Scientist: What is the target, and where does the binder sit?

Colleague: It is UPF0122 protein A6P36_03610, from unclassified Candidatus Arthromitus. The site is mostly helical and mixes hydrophobic and charged side chains. Everything said here about structures and binding comes from computed predictions, not measurements.

Scientist: The target sequence is: MDKKDLENRNQIILLIDVYGELLTEKQKRILELYFFDDLSLVEISKINNSSRQSILYSINKSIDQLKIFEEKMKILEKDRELKTKKEILLKKLSECLDYDSNCELYNFIENM

Our 81-residue minibinder starts as: MSEAEALYERIIRVHDDAYLAVARAESPTFAEIRAFWKYFRFIEGSLRELERLAPEDRAAIEEIKGKLRGLRALIREAERQ

The two are predicted to dock like this:
Amino acid sequence: MDKKDLENRNQIILLIDVYGELLTEKQKRILELYFFDDLSLVEISKINNSSRQSILYSINKSIDQLKIFEEKMKILEKDRELKTKKEILLKKLSECLDYDSNCELYNFIENM
Amino acid sequence: MSEAEALYERIIRVHDDAYLAVARAESPTFAEIRAFWKYFRFIEGSLRELERLAPEDRAAIEEIKGKLRGLRALIREAERQ
Repeated sequence: MDKKDLENRNQIILLIDVYGELLTEKQKRILELYFFDDLSLVEISKINNSSRQSILYSINKSIDQLKIFEEKMKILEKDRELKTKKEILLKKLSECLDYDSNCELYNFIENM
Repeated sequence: MSEAEALYERIIRVHDDAYLAVARAESPTFAEIRAFWKYFRFIEGSLRELERLAPEDRAAIEEIKGKLRGLRALIREAERQ
């Protein structure tokens, strides 16, 4: 996995944020060092007293697990679906209800 | 390169990546916004480490604080989408 691809890196960071607590603490820490702190495999191997190959294996295994969690639970997929539905609903409401008279309803939908 | 210099360079790189990710986001979801704030908090943590390692380098520290203010504002703007 090439973390230099910004789009791919952002996708993995999203998975770590949503599902990282389902990983072991060691797995989560290695991912955070690599993706959030941008440490090299060499730097992480020194911190963990492990080989670079072992660290890379852990990262790839953890990414595979995170992807399986999203495949099964679909939190990110459903989050995008909800965002889209909220946008459509708010647009339709703006066509027939003014915001000032209905601000509690608009606020409820935005925070849903 | 010194430990402090390496950390400074990493902070700038991570900030620039985060800034671009937020700037390019279109109608970000709740999860995406939450991830942007997590990114921001990691950069704040790295800044605190730099302050510990090289407290005398006030110019670098103030530069990063300025960048973080800009990133915070960008994330808040993204939240309003």

Call the best design so far the template. In helix 1, binder Asp17 touches target Leu6 and forms a salt bridge with target Arg9. Would D17F be worth keeping?

Colleague: Yes, predicted binding improves, and this becomes the template. Phe17 lies against target Met1, Leu6, Arg9, Asn10 and Ile13. Covering that surface with a ring probably outweighs the lost salt bridge.

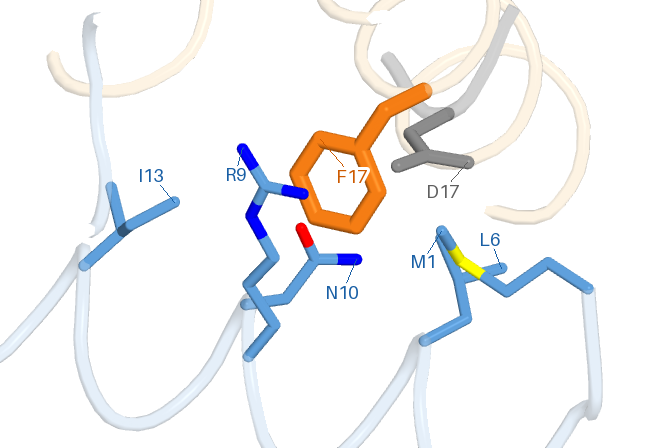
D17F, with the old side chain gray, the new one orange, and target Met1, Leu6, Arg9, Asn10 and Ile13 blue. Only one of the repeated predictions is pictured each time, with dashes for its possible hydrogen bonds; the description keeps to bonds found in a majority of the models.

Scientist: Would F17E, replacing the ring on that patch, make binding worse or better?

Colleague: Far worse, as modelled, so Phe17 stays. Glu17 pairs with target Arg9 and touches Met1, but loses the other packing and approaches the negative charge of target Asp38. Both effects probably hurt.

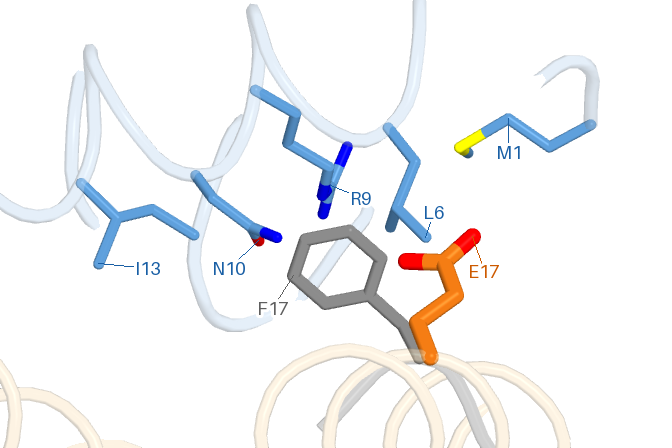
F17E beside target Met1, Leu6, Arg9, Asn10 and Ile13.

Scientist: In helix 2, binder Tyr39 rests on target Ile13 and Phe36. With Y39R as the only difference, would binding remain the same?

Colleague: No, it is predicted to increase, and the swap joins the template. Arg39 keeps both contacts and adds a salt bridge to target Asp17. Its long stem apparently preserves packing while its tip supplies a complementary charge.

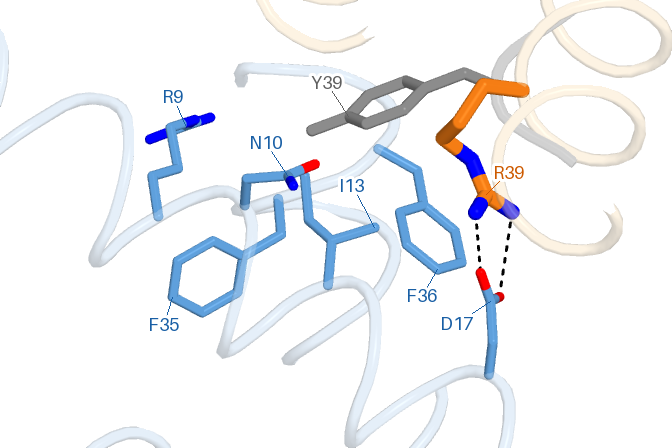
Y39R with nearby target residues, including Ile13, Asp17 and Phe36.

Scientist: Neighbouring binder Lys38 touches target Asp17. True or false: the K38L variant binds less tightly than the template.

Colleague: False; computed binding is roughly equal, so Lys38 stays. Leu38 touches target Asp17 and Phe36, but binder Phe17 loses some packing, which may offset the gain.

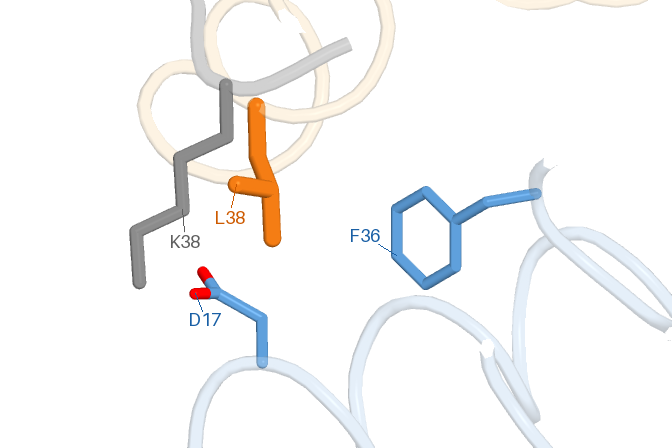
K38L beside target Asp17 and Phe36.

Scientist: Binder Phe30, in helix 2, only grazes target Asp79. Would F30Y be worth adopting?

Colleague: Not especially; predicted binding barely changes. Tyrosine is just as peripheral, so its hydroxyl seems to add nothing.

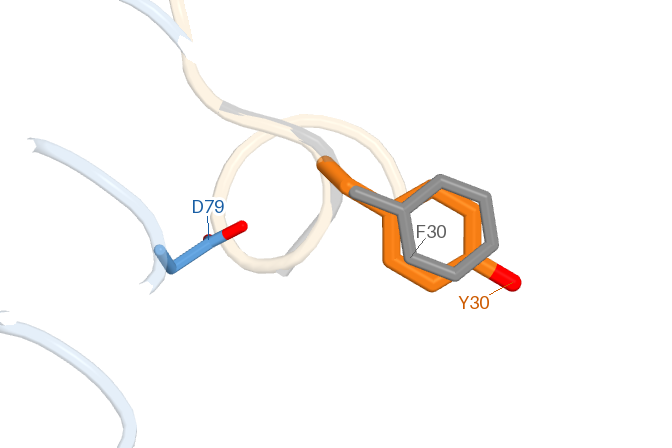
F30Y near target Asp79.

Scientist: Binder Arg10, in helix 1, leans on target Leu39. Would R10K make binding worse or better?

Colleague: Worse, by prediction, so Arg10 stays. Lys10 forms a salt bridge with target Asp37 but leaves Leu39. Arginine's reach and flat tip may matter more here than charge alone.

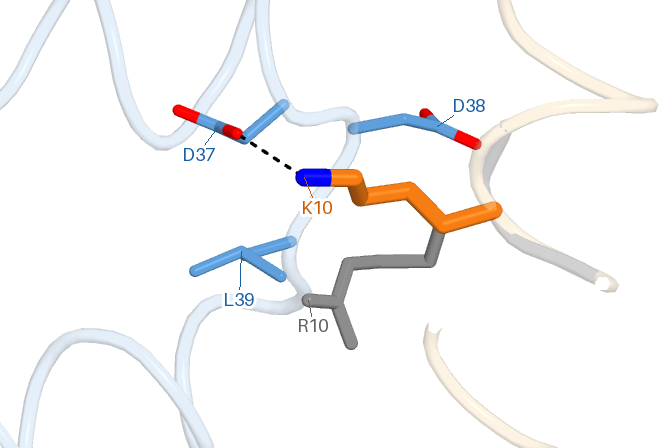
R10K beside target Asp37, Asp38 and Leu39.

Scientist: In helix 2, binder Ala31 hydrogen-bonds through its backbone to target Asp79, while binder Arg41 has no lasting contact. With A31L/R41E, would binding stay the same?

Colleague: No, modelled binding increases, and both swaps enter the template. Leu31 keeps the bond and nestles against target Leu76 and Asp79, while Glu41 stays out of steady contact. Binder Arg10 also gains a hydrogen bond to the backbone of target Asp37. The added packing is a plausible cause, but neither swap is tested alone.

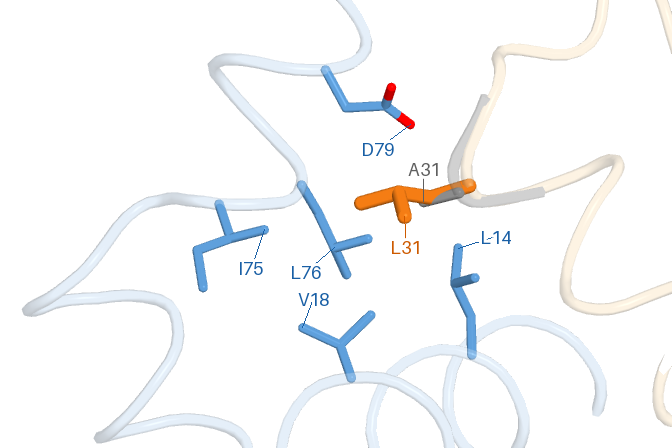
A31L among target Leu14, Val18, Ile75, Leu76 and Asp79.

Scientist: So binder Arg10 now engages target Asp37 and Leu39. True or false: the R10A variant binds less tightly.

Colleague: True, far less tightly in the prediction, and the template stands. Ala10 holds no steady contact and the binder shifts, suggesting that arginine helps anchor it.

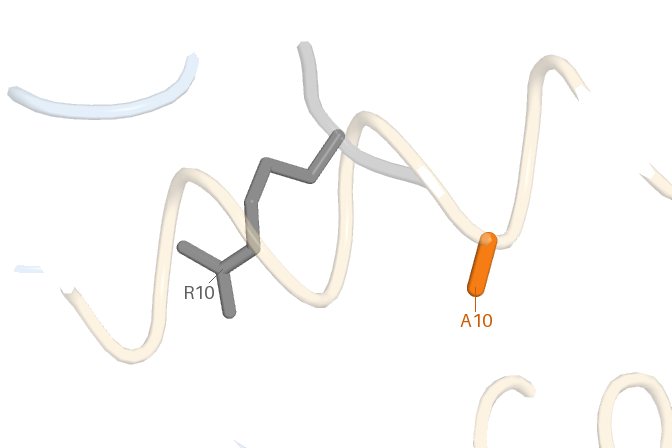
R10A, with the old binder laid onto the new pose and no target residue close enough to draw.

Scientist: Binder loop residue Ser27 hydrogen-bonds to target Glu87 and, through its backbone, to target Arg80. Is S27R worth keeping?

Colleague: Not especially; expected binding hardly moves. Arg27 retains the backbone bond and makes a salt bridge with Glu87, but repulsion from nearby Arg80 may cancel the benefit.

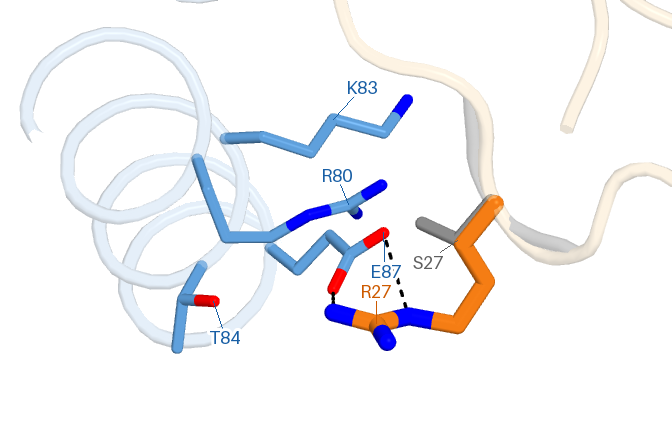
S27R beside target Arg80, Lys83, Thr84 and Glu87.

Scientist: R10A/F42I changes binder Arg10, on target Asp37 and Leu39, along with helix 2's Phe42, on target Phe36 and Asp37. Worse or better?

Colleague: Predicted binding is far worse, so neither is kept. The variant has no reliable placement from which to read contacts. Losing Arg10 could be enough, given R10A alone, so the effect of F42I is unknown.

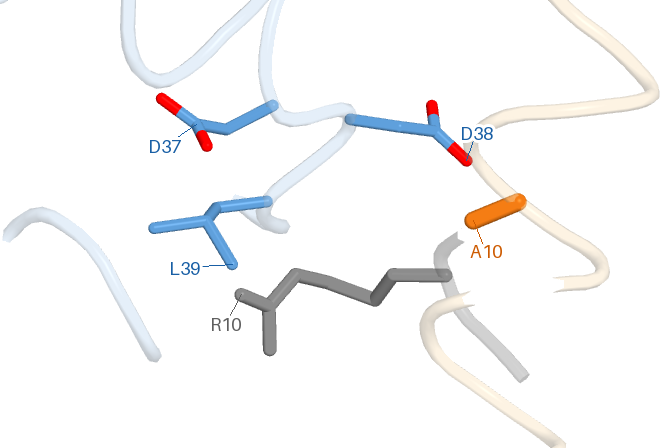
R10A, with the variant laid onto the template's pose beside target Asp37, Asp38 and Leu39.

Scientist: Binder loop residue Glu26 just brushes target Arg80. With only E26H, would binding remain the same?

Colleague: Yes, about the same as computed, and Glu26 stays. Histidine also only brushes Arg80, so the negative charge seems to contribute little.

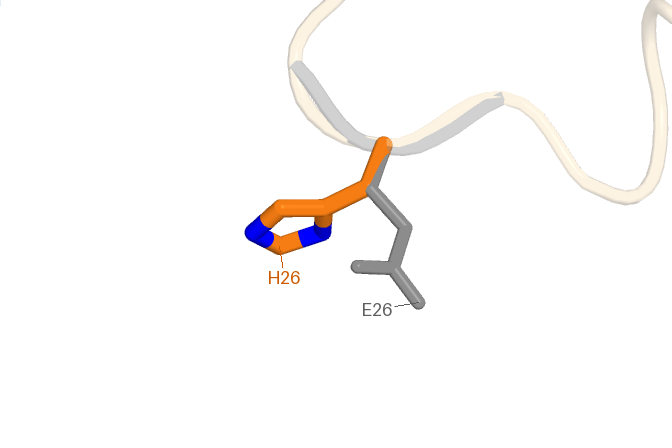
E26H, with no target residue close enough to draw.

Scientist: Binder Arg24, in helix 1, sits against target Leu6. True or false: R24D weakens binding.

Colleague: False; predicted binding is roughly equal, and the template is unchanged. Asp24 loses that contact and binder Phe17 and Leu20 shed packing, but new contacts from binder Arg10 and Arg34 may compensate.

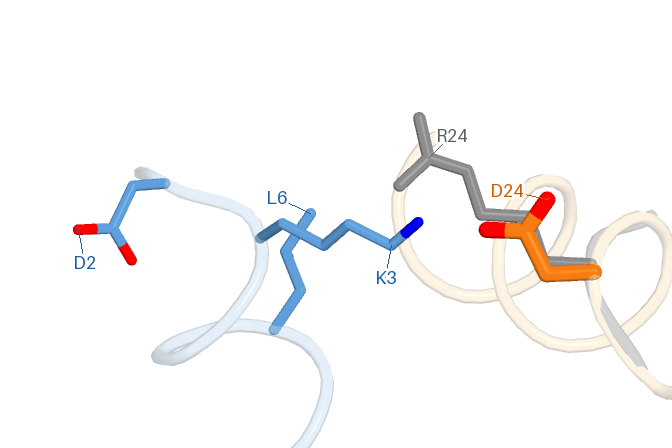
R24D near target Asp2, Lys3 and Leu6.

Scientist: Back at binder Glu26, on the fringe of target Arg80, would E26S be worth adopting?

Colleague: Not especially; modelled binding barely changes. Serine makes the same marginal contact, consistent with a tolerant position.

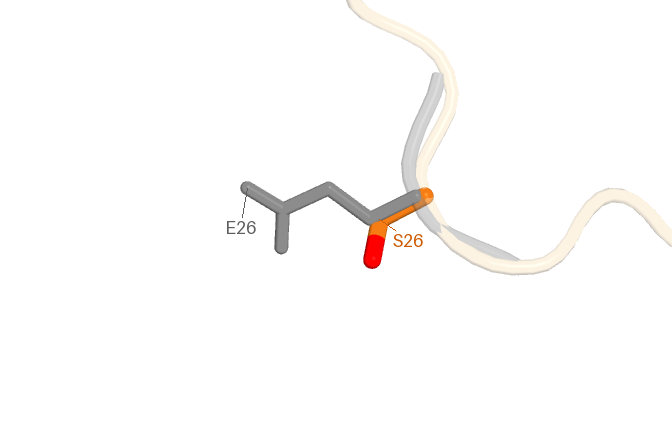
E26S, with no target residue within drawing range.

Scientist: Binder Arg34, in helix 2, skims target Asp17 and Val18. Would R34Q be worse or better?

Colleague: Neither, according to the prediction, so Arg34 stays. Gln34 makes no persistent contact, but there is probably little to lose.

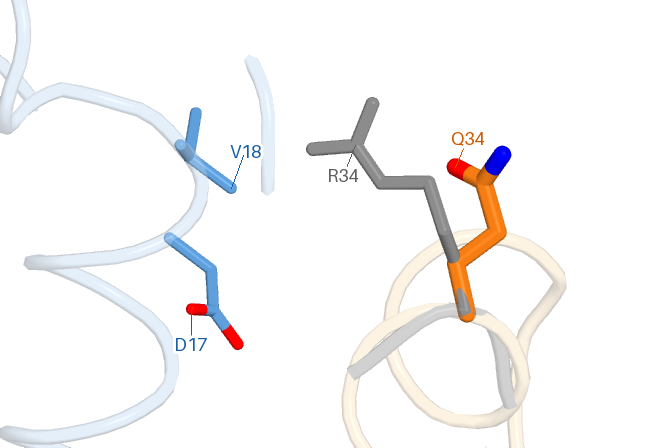
R34Q near target Asp17 and Val18.

Scientist: Binder Phe17 covers the patch around target Leu6, and binder Phe42 meets target Phe36 and Asp37. Would F17Y/F42L leave binding the same?

Colleague: Yes, predicted binding is about level, and neither swap is adopted. Tyr17 keeps target Met1, Leu6 and Arg9, and Leu42 keeps target Phe36. The salt bridge to target Asp17 passes from binder Arg39 to Arg34. Together these seem to preserve enough of the interface.

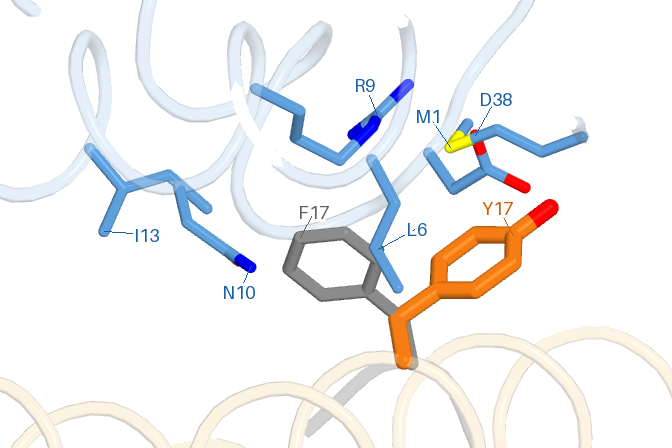
F17Y beside target Met1, Leu6, Arg9, Asn10, Ile13 and Asp38.

Scientist: Return to binder Arg24, against target Leu6. True or false: the R24L variant binds less tightly.

Colleague: True, it is predicted to bind far less tightly, so Arg24 stays. No dependable bound arrangement emerges. Since aspartate is tolerated here, losing arginine's contact doesn't explain this.

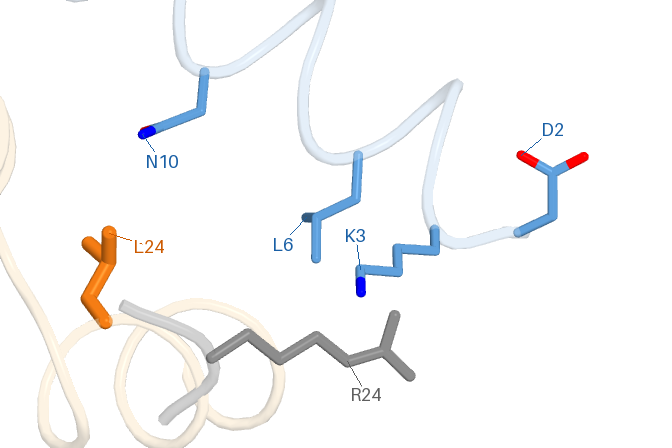
R24L, with the variant laid onto the template's pose near target Asp2, Lys3, Leu6 and Asn10.

Scientist: Which design comes out best?

Colleague: D17F/A31L/Y39R/R41E, with a confidently modelled interface and far better predicted binding than the start. Its sequence is: MSEAEALYERIIRVHDFAYLAVARAESPTFLEIRAFWKRFEFIEGSLRELERLAPEDRAAIEEIKGKLRGLRALIREAERQ

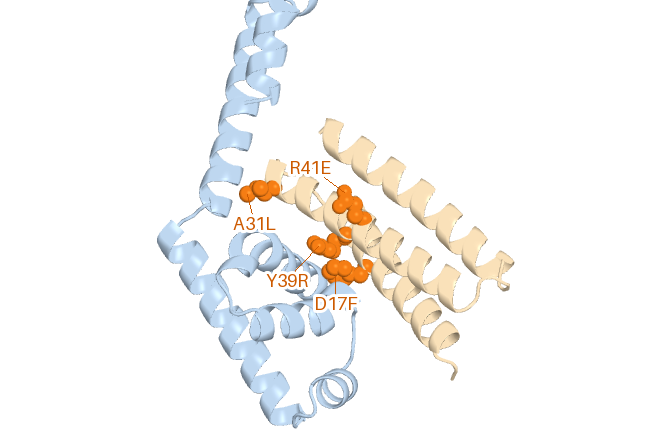
The whole final complex, with the target pale blue, the binder pale orange and the changed side chains as orange spheres.

Scientist: What does this target want from a binder?

Colleague: On binder helix 1, the predictions favor an aromatic ring at 17, covering the patch around target Leu6, and arginine at 10, reaching target Leu39 and the Asp37 backbone. On helix 2, they favor arginine at 39, which combines packing with a salt bridge to target Asp17. Leucine at 31, against target Leu76, is favored in combination with binder Glu41, and a hydrophobic side chain at 42 meets target Phe36.

Other contacts are present but untested by swaps. Binder Arg13 and Glu32 pair with target Asp38 and Arg80 respectively, and binder Pro28 and Thr29 hold the loop against the target helix carrying Asp79 and Lys83.

The swaps tried at binder positions 26, 27, 30, 34 and 38 make little predicted difference, even when they add a salt bridge. The predictions argue against an acid at 17, lysine or alanine at 10, and leucine at 24.